Scientist: The target is a YopX protein domain-containing protein: MREIEYRVWDKIEGEMYIVEEINFTFKTATVIKRKNERALRVYFHTREVKLMQYIGSKDRNDVKIYEDDIIRHHSNKDKTDYIIKWHDASFGFIARPIKEKPGRPHLNQATMLSYEVVGNIYKNPELLRGE

The starting design is a 76-residue minibinder: SILSIIIAIIKAIIFFLRDVVVKIKIEIKELEESGEDNKEEIKKLKEARDKIEEIINILEKIYNKLKEIQKELEKQ

Folding the sequences together gives this model.
Amino acid sequence: MREIEYRVWDKIEGEMYIVEEINFTFKTATVIKRKNERALRVYFHTREVKLMQYIGSKDRNDVKIYEDDIIRHHSNKDKTDYIIKWHDASFGFIARPIKEKPGRPHLNQATMLSYEVVGNIYKNPELLRGE
Amino acid sequence: SILSIIIAIIKAIIFFLRDVVVKIKIEIKELEESGEDNKEEIKKLKEARDKIEEIINILEKIYNKLKEIQKELEKQ
């Protein structure tokens, strides 16, 4: 059974948090700022906060793969990184190549053992410019 | 119903105050990054932010309680 997990990017603080609780009525996430620190609330109904889903797959290092993560084949054989995005037409997450190329890896557990998370679009914007 | 109207007003106030908190957080960040000595203004803004967050917490509790009452009345 797939775990349901979220993380949130707080653009104002420049911090990524793991979500402990979501209130959909008020569009609030309760987060742990750092290990052993007090939980705080972020308001994801604003442009300043981005909520991201765990896609249900882990990379080769047993790291959970989230929406907006950047992944790379461990040997870099594809010569591009991929951004994890929700794709409306497919009703699911896809690995969108940063450099245009035919094809992309399927987001299944067997395939993801050949990939690793190298960053995300918020903390690692330099990866979006290529190379 | 009057109860439904009160609940809707409280929810609207909560969202308004959250937007105010976000604006205060942005102003604090801008002042911190300006390179100018803004310690007193930042302190005042942090105090205002914290007070408004406390009010939000109280209003959320009131909203939740009123929703429980509304749900119980609908069972009858």
């Amino acid at each position: 059974m797939r775990e349901i997990e979220y993380r949130v990017w707080d653009k104002i603080e420049g911090e990524m948090y793991i979500v402990e609780e979501i209130n959909f009525t008020f569009k609030t996430a309760t987060v742990i700022k750092r290990k052993n620190e007090r939980a705080l609330r972020v308001y994801f109904h604003t442009r300043e906060v981005k909520l991201m889903q765990y896609i249900g797959s882990k990379d080769r290092n047993d790291v959970k793969i989230y929406e907006d993560d950047i992944i790379r084949h461990h040997s870099n054989k594809d010569k591009t990184d991929y951004i994890i995005k929700w794709h409306d037409a497919s009703f699911g997450f896809i690995a969108r190549p940063i450099k245009e190329k035919p094809g992309r890896p399927h987001l299944n557990q067997a395939t993801m053992l050949s990939y690793e998370v190298v960053g995300n679009i918020y903390k690692n914007p330099e990866l979006l410019r290529g190379e | 119903s009057i109860l439904s109207i009160i609940i809707a007003i409280i929810k609207a106030i909560i969202f308004f105050l959250r937007d105010v908190v976000v604006k205060i957080k942005i102003e604090i960040k801008e002042l911190e990054e300006s390179g100018e000595d803004n310690k007193e203004e930042i302190k005042k803004l942090k105090e205002a932010r914290d007070k408004i967050e406390e009010i939000i917490n109280i209003l959320e509790k009131i909203y939740n309680k009123l929703k429980e009452i509304q749900k119980e009345l609908e069972k009858q």

How does it sit?

Colleague: All structures and binding effects here are computed predictions, not experimental measurements. Two binder helices meet the target's strands and loops. On helix 1, Ile14, Phe15 and Arg18 gather around target Phe26, while Lys25 and Ile26 reach target Ile12. On helix 2, Asn57 and Glu60 engage target Arg41, and Tyr63 covers target Thr25 and Phe26.

Scientist: What happens with the binder substitutions R18K and K29V?

Colleague: They are predicted to impair binding, so the starting design remains the parent. Arg18 hydrogen-bonds to target Thr28 and the Phe26 backbone, which lysine may reproduce poorly, while Lys29 only grazes target Ile12 and Glu13. The candidate has no reliable pose to settle the cause.

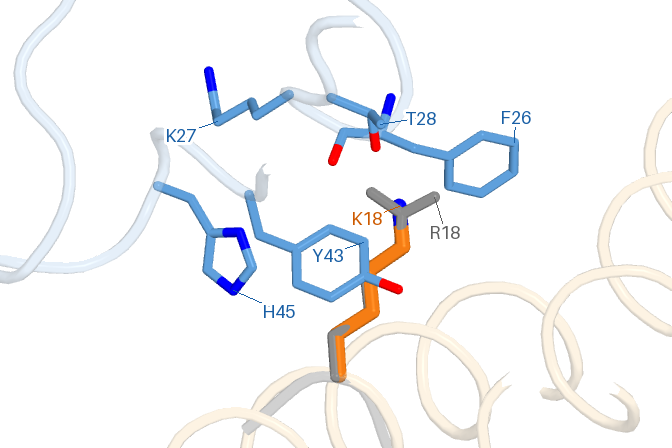
R18K overlaid on the parent's pose near target Phe26, Thr28 and Tyr43, with the old side chain gray, the new orange and target residues blue. Each close-up shows one of several predicted models, with close polar atoms joined by dashes; the text follows the consensus of the predictions, so the two can differ.

Scientist: And R18Y with N57E?

Colleague: Affinity is expected to be greatly enhanced, and this becomes the parent. Tyr18 gives up arginine's hydrogen bonds but still packs against target Thr28 and Tyr43, without placing a positive charge beside target Arg41. Glu57 replaces a hydrogen bond to Arg41 with salt bridges to both it and target Arg38. Binder Lys29 also pairs with target Glu13. Better charge matching plausibly helps, though neither substitution is isolated.

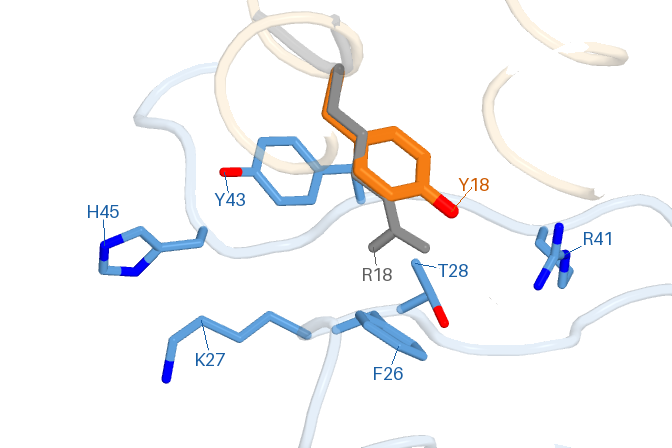
R18Y beside target Thr28, Arg41 and Tyr43.

Scientist: What about I26K and E57D?

Colleague: Predicted binding is essentially unchanged, and the parent stays. The shorter Asp57 still bridges both target arginines, and Lys26 adds a salt bridge to target Glu48. Binder Glu53 gains one with Arg38, but Lys29 loses its own, so gains and losses may cancel.

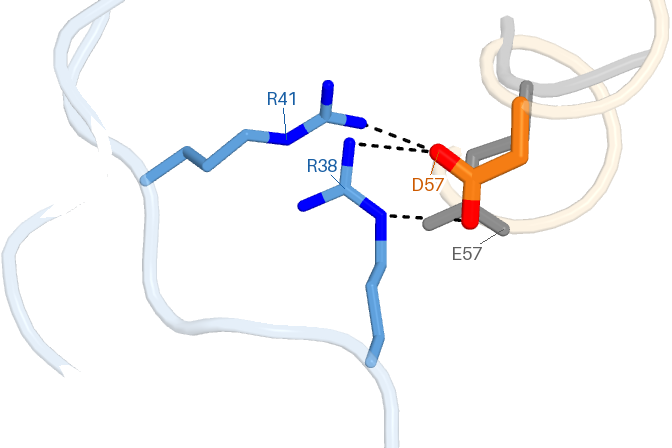
E57D with target Arg38 and Arg41.

Scientist: Suppose I26K comes with F15Y instead.

Colleague: That pair is expected to reduce affinity and is dropped. Lys26 again reaches Glu48, but Tyr15 trades phenylalanine's packing on target Phe26, Lys27 and Tyr43 for contact with His45. Since the previous candidate tolerates Lys26, suspicion falls on the added hydroxyl, without proof.

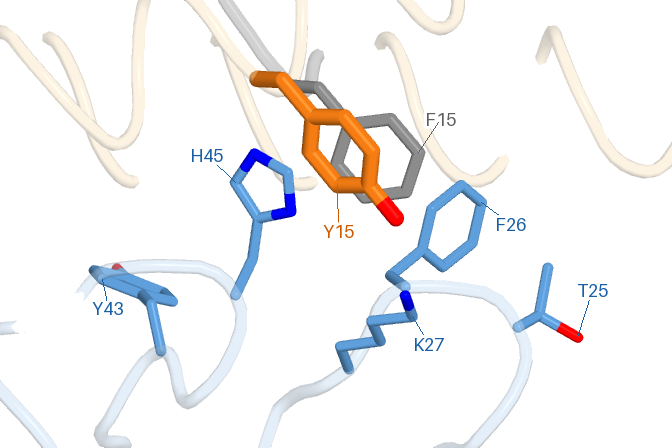
F15Y among target Phe26, Lys27, Tyr43 and His45.

Scientist: How do E53K and E60P fare?

Colleague: They are predicted to impair binding severely, leaving the placement uncertain and the parent unchanged. Proline removes Glu60's salt bridge to target Arg41 and tends to disrupt helices. Glu53 only brushes target Arg38, but lysine there could be repelled.

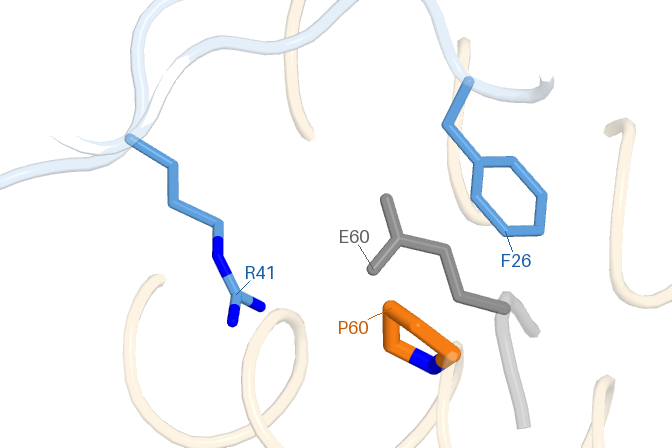
E60P near target Phe26 and Arg41.

Scientist: What of V22A, E57N and Y63D?

Colleague: A large reduction in affinity is expected, so none is kept. No dependable pose emerges, but Asn57 cannot form glutamate's salt bridges, and Asp63 puts a charge where a ring covers target Thr25 and Phe26. Alanine also shortens Val22, whose target contacts are marginal.

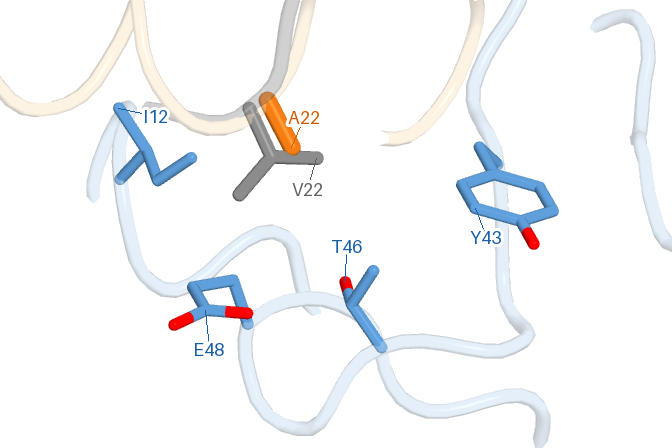
V22A near target Ile12, Tyr43, Thr46 and Glu48.

Scientist: And I26V alone?

Colleague: It is predicted to impair binding, and Ile26 stays. Isoleucine spans target Ile12 and Glu48, whereas valine, one carbon smaller, touches only Ile12. Reach appears to matter here.

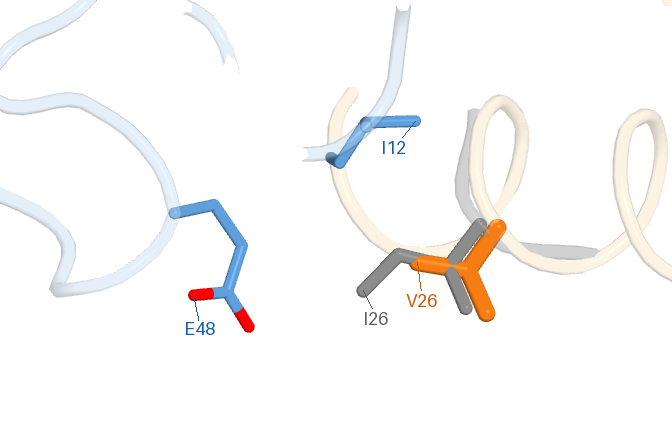
I26V with target Ile12 and Glu48.

Scientist: What does K25R do?

Colleague: It is expected to enhance affinity and is carried forward. Lys25 merely rests against target Ile12. Arginine preserves that contact and adds salt bridges to target Asp10 and Glu13. The charge is the same, so its longer reach and broad guanidinium group probably explain the gain.

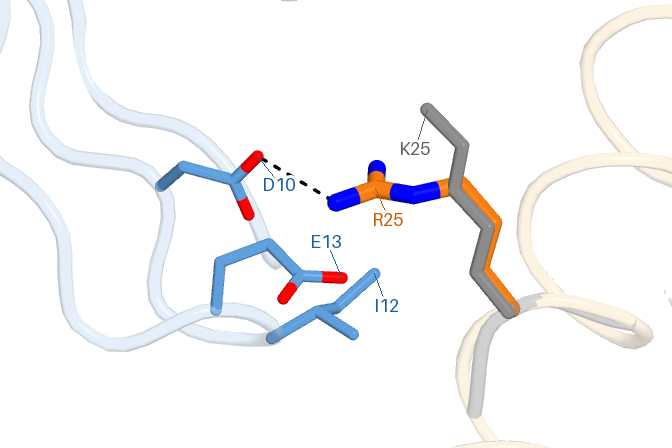
K25R beside target Asp10, Ile12 and Glu13.

Scientist: How about Y18R with K29F?

Colleague: Binding is predicted to be heavily impaired, and both are discarded. In the parent, Tyr18 hydrogen-bonds to target Arg41 and Lys29 pairs with target Glu13. Arginine could bring back repulsion, and phenylalanine cannot make that salt bridge, although the candidate's pose is too uncertain to check.

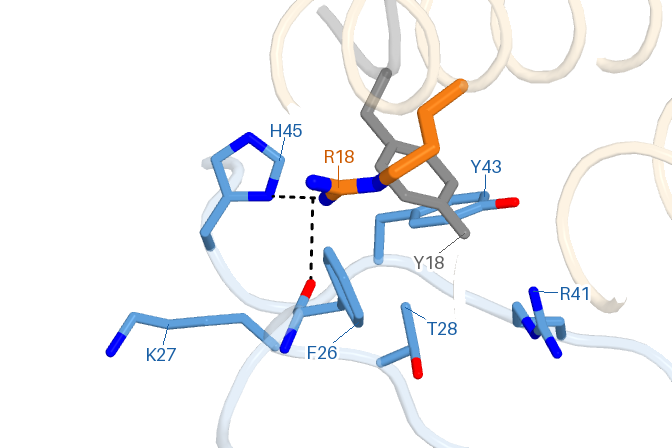
Y18R near target Thr28, Arg41 and Tyr43.

Scientist: And F15M with E60R?

Colleague: These are expected to reduce affinity sharply, so the parent stands. Methionine removes the ring lying against target Phe26, Lys27 and Tyr43, while Arg60 reverses the charge facing target Arg41. Either could explain why no convincing complex is modelled.

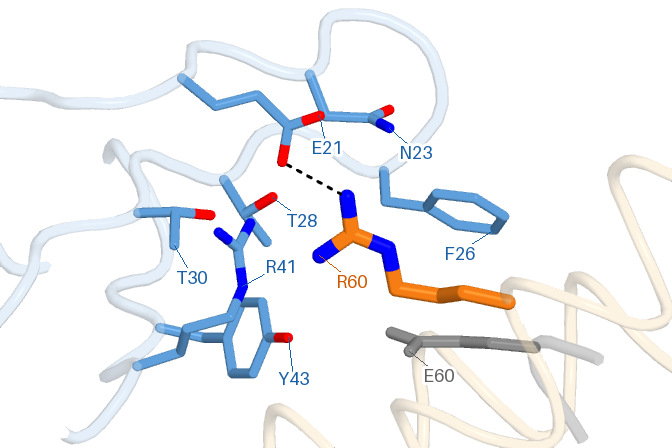
E60R near target Phe26, Thr28 and Arg41.

Scientist: What comes of K11F, E60S and Y63R?

Colleague: The trio is predicted to impair binding greatly and is set aside. Serine forfeits the bridge to target Arg41, and Arg63 replaces an aromatic contact with target Phe26. Phe11 replaces a lysine touching target Thr25, but without a trustworthy pose its effect is unreadable.

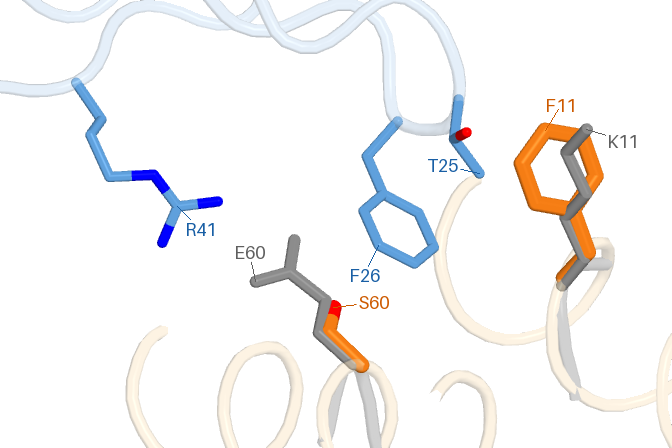
K11F and E60S overlaid on the parent's pose near target Thr25, Phe26 and Arg41.

Scientist: Take F15L, R25Q and E60M.

Colleague: Expected affinity is greatly reduced, and the parent is retained. Leu15 lacks the aromatic ring, Gln25 the charge for target Asp10 and Glu13, and Met60 the charge for target Arg41. The binder's position is unresolved, so blame cannot be divided.

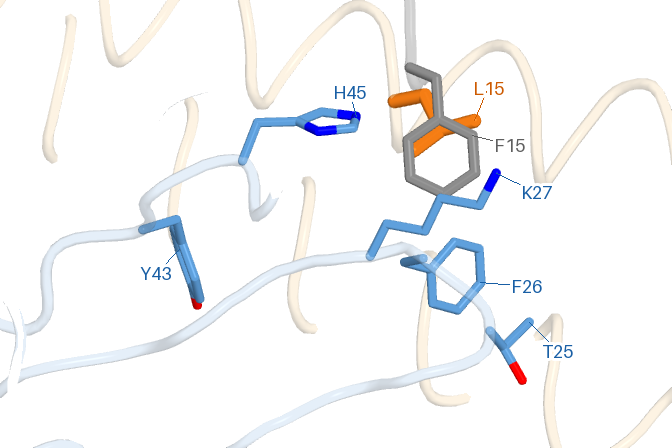
F15L among target Phe26, Lys27 and Tyr43.

Scientist: What about Y18F and Y63N?

Colleague: They are predicted to impair binding substantially, and neither is adopted. Phe18 packs on target Phe26, Thr28 and Tyr43 but lacks the hydroxyl that bonds to Arg41. The smaller Asn63 still touches target Phe26 yet loses Thr25. Both losses may contribute.

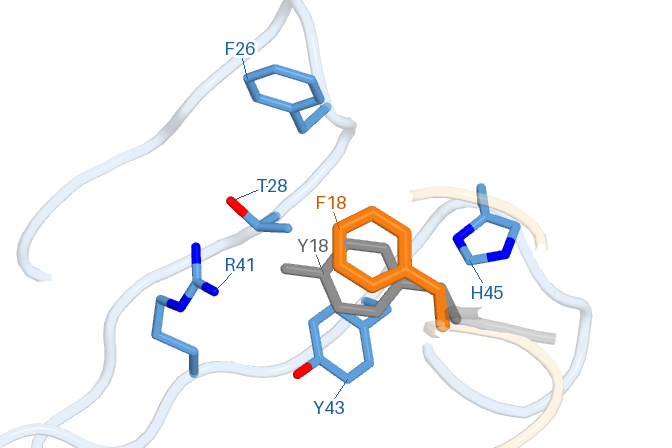
Y18F beside target Phe26, Thr28, Arg41 and Tyr43.

Scientist: And K11Y, Y18Q and Y63W?

Colleague: Together they are expected to enhance affinity, giving a new parent. Where lysine only touches target Thr25, Tyr11 also hydrogen-bonds to its backbone and packs on Phe26. Gln18 exchanges the bond to target Arg41 for bonds to His45 and the Phe26 backbone, its amide being both donor and acceptor. Trp63 covers target Thr25 and Phe26 with a larger ring system. The credit belongs to the combination.

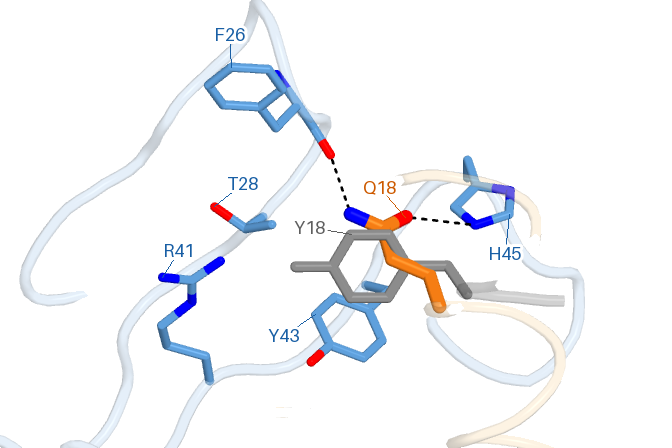
Y18Q among target Phe26, Arg41, Tyr43 and His45.

Scientist: How does Q18H with R25K compare?

Colleague: This candidate is predicted to impair binding and is not kept. His18 still bonds to target His45 but misses the Phe26 backbone. Lys25 bonds to the target's Arg41 backbone instead of bridging Asp10 and Glu13, undoing an earlier gain. Binder Glu57 also loses target Arg38.

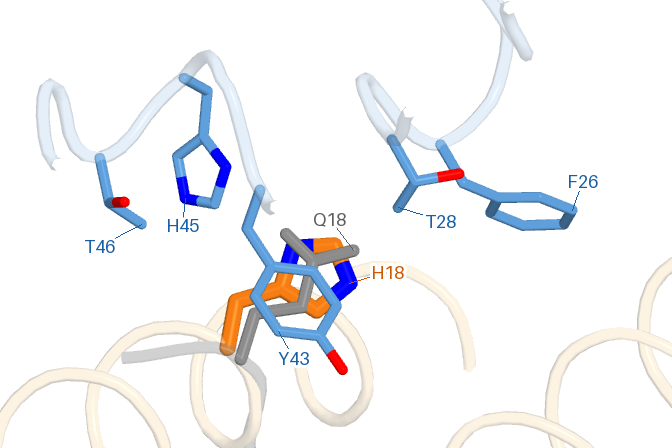
Q18H near target Phe26, Tyr43 and His45.

Scientist: What about I14L, Q18Y and E53S?

Colleague: Affinity is expected to be reduced, so the parent holds. Leu14 meets target Phe26 as isoleucine does, and Ser53 loses only glancing contacts. Tyr18 packs broadly but lacks glutamine's hydrogen bonds, while binder Glu57 loses both salt bridges. Tyrosine features in an earlier improvement, so its value may depend on its neighbours and on what it replaces.

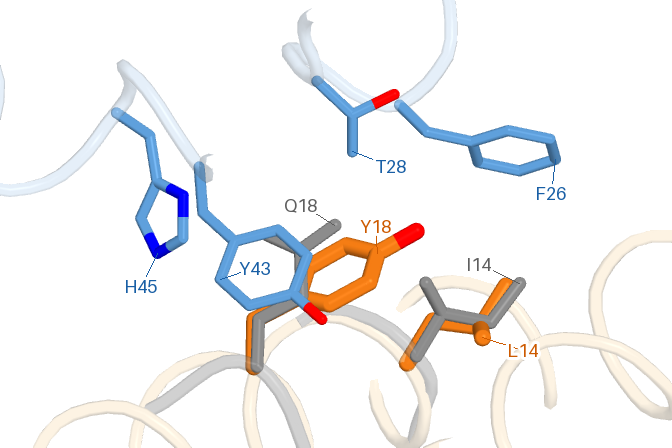
Q18Y and I14L near target Phe26, Thr28, Tyr43 and His45.

Scientist: Which design is best overall?

Colleague: The one carrying K11Y, R18Q, K25R, N57E and Y63W, which has a confidently modelled interface and is predicted to improve binding greatly over the start: SILSIIIAIIYAIIFFLQDVVVKIRIEIKELEESGEDNKEEIKKLKEARDKIEEIIEILEKIWNKLKEIQKELEKQ

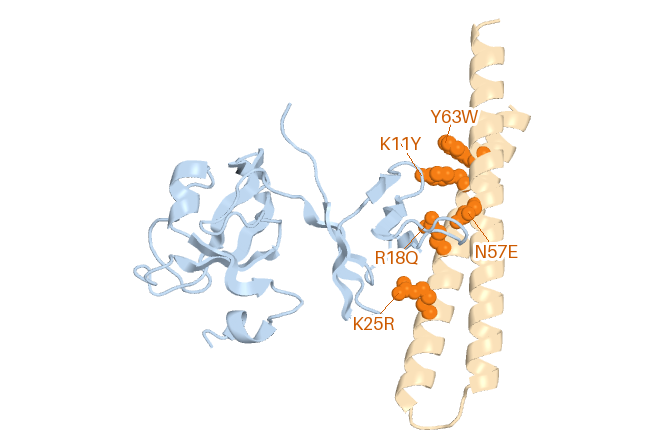
The final complex, with the target pale blue, the binder pale orange and side chains that differ from the start as orange spheres.

Scientist: What does this target want from a binder?

Colleague: The predictions favor hydrophobic, largely aromatic cover around target Thr25 and Phe26, supplied by binder Tyr11, Ile14, Phe15 and Trp63. At binder position 18, they favor a neutral hydrogen-bonding side chain, with glutamine reaching target His45 and the Phe26 backbone.

They also favor matched charges: binder Glu54, Glu57 and Glu60 facing target Arg38 and Arg41, and binder Arg25 and Lys29 facing the acidic loop region around target Asp10 and Glu13. Binder position 26 suits a side chain long enough to span target Ile12 and Glu48.

They argue against removing Glu60's charge, placing positive residues near target Arg41, shortening Ile26, replacing Phe15, or giving up the aromatic ring at binder position 63. Only the preferences for Arg25 over lysine and Ile26 over valine come from single substitutions; the rest are inferred from combinations and contacts.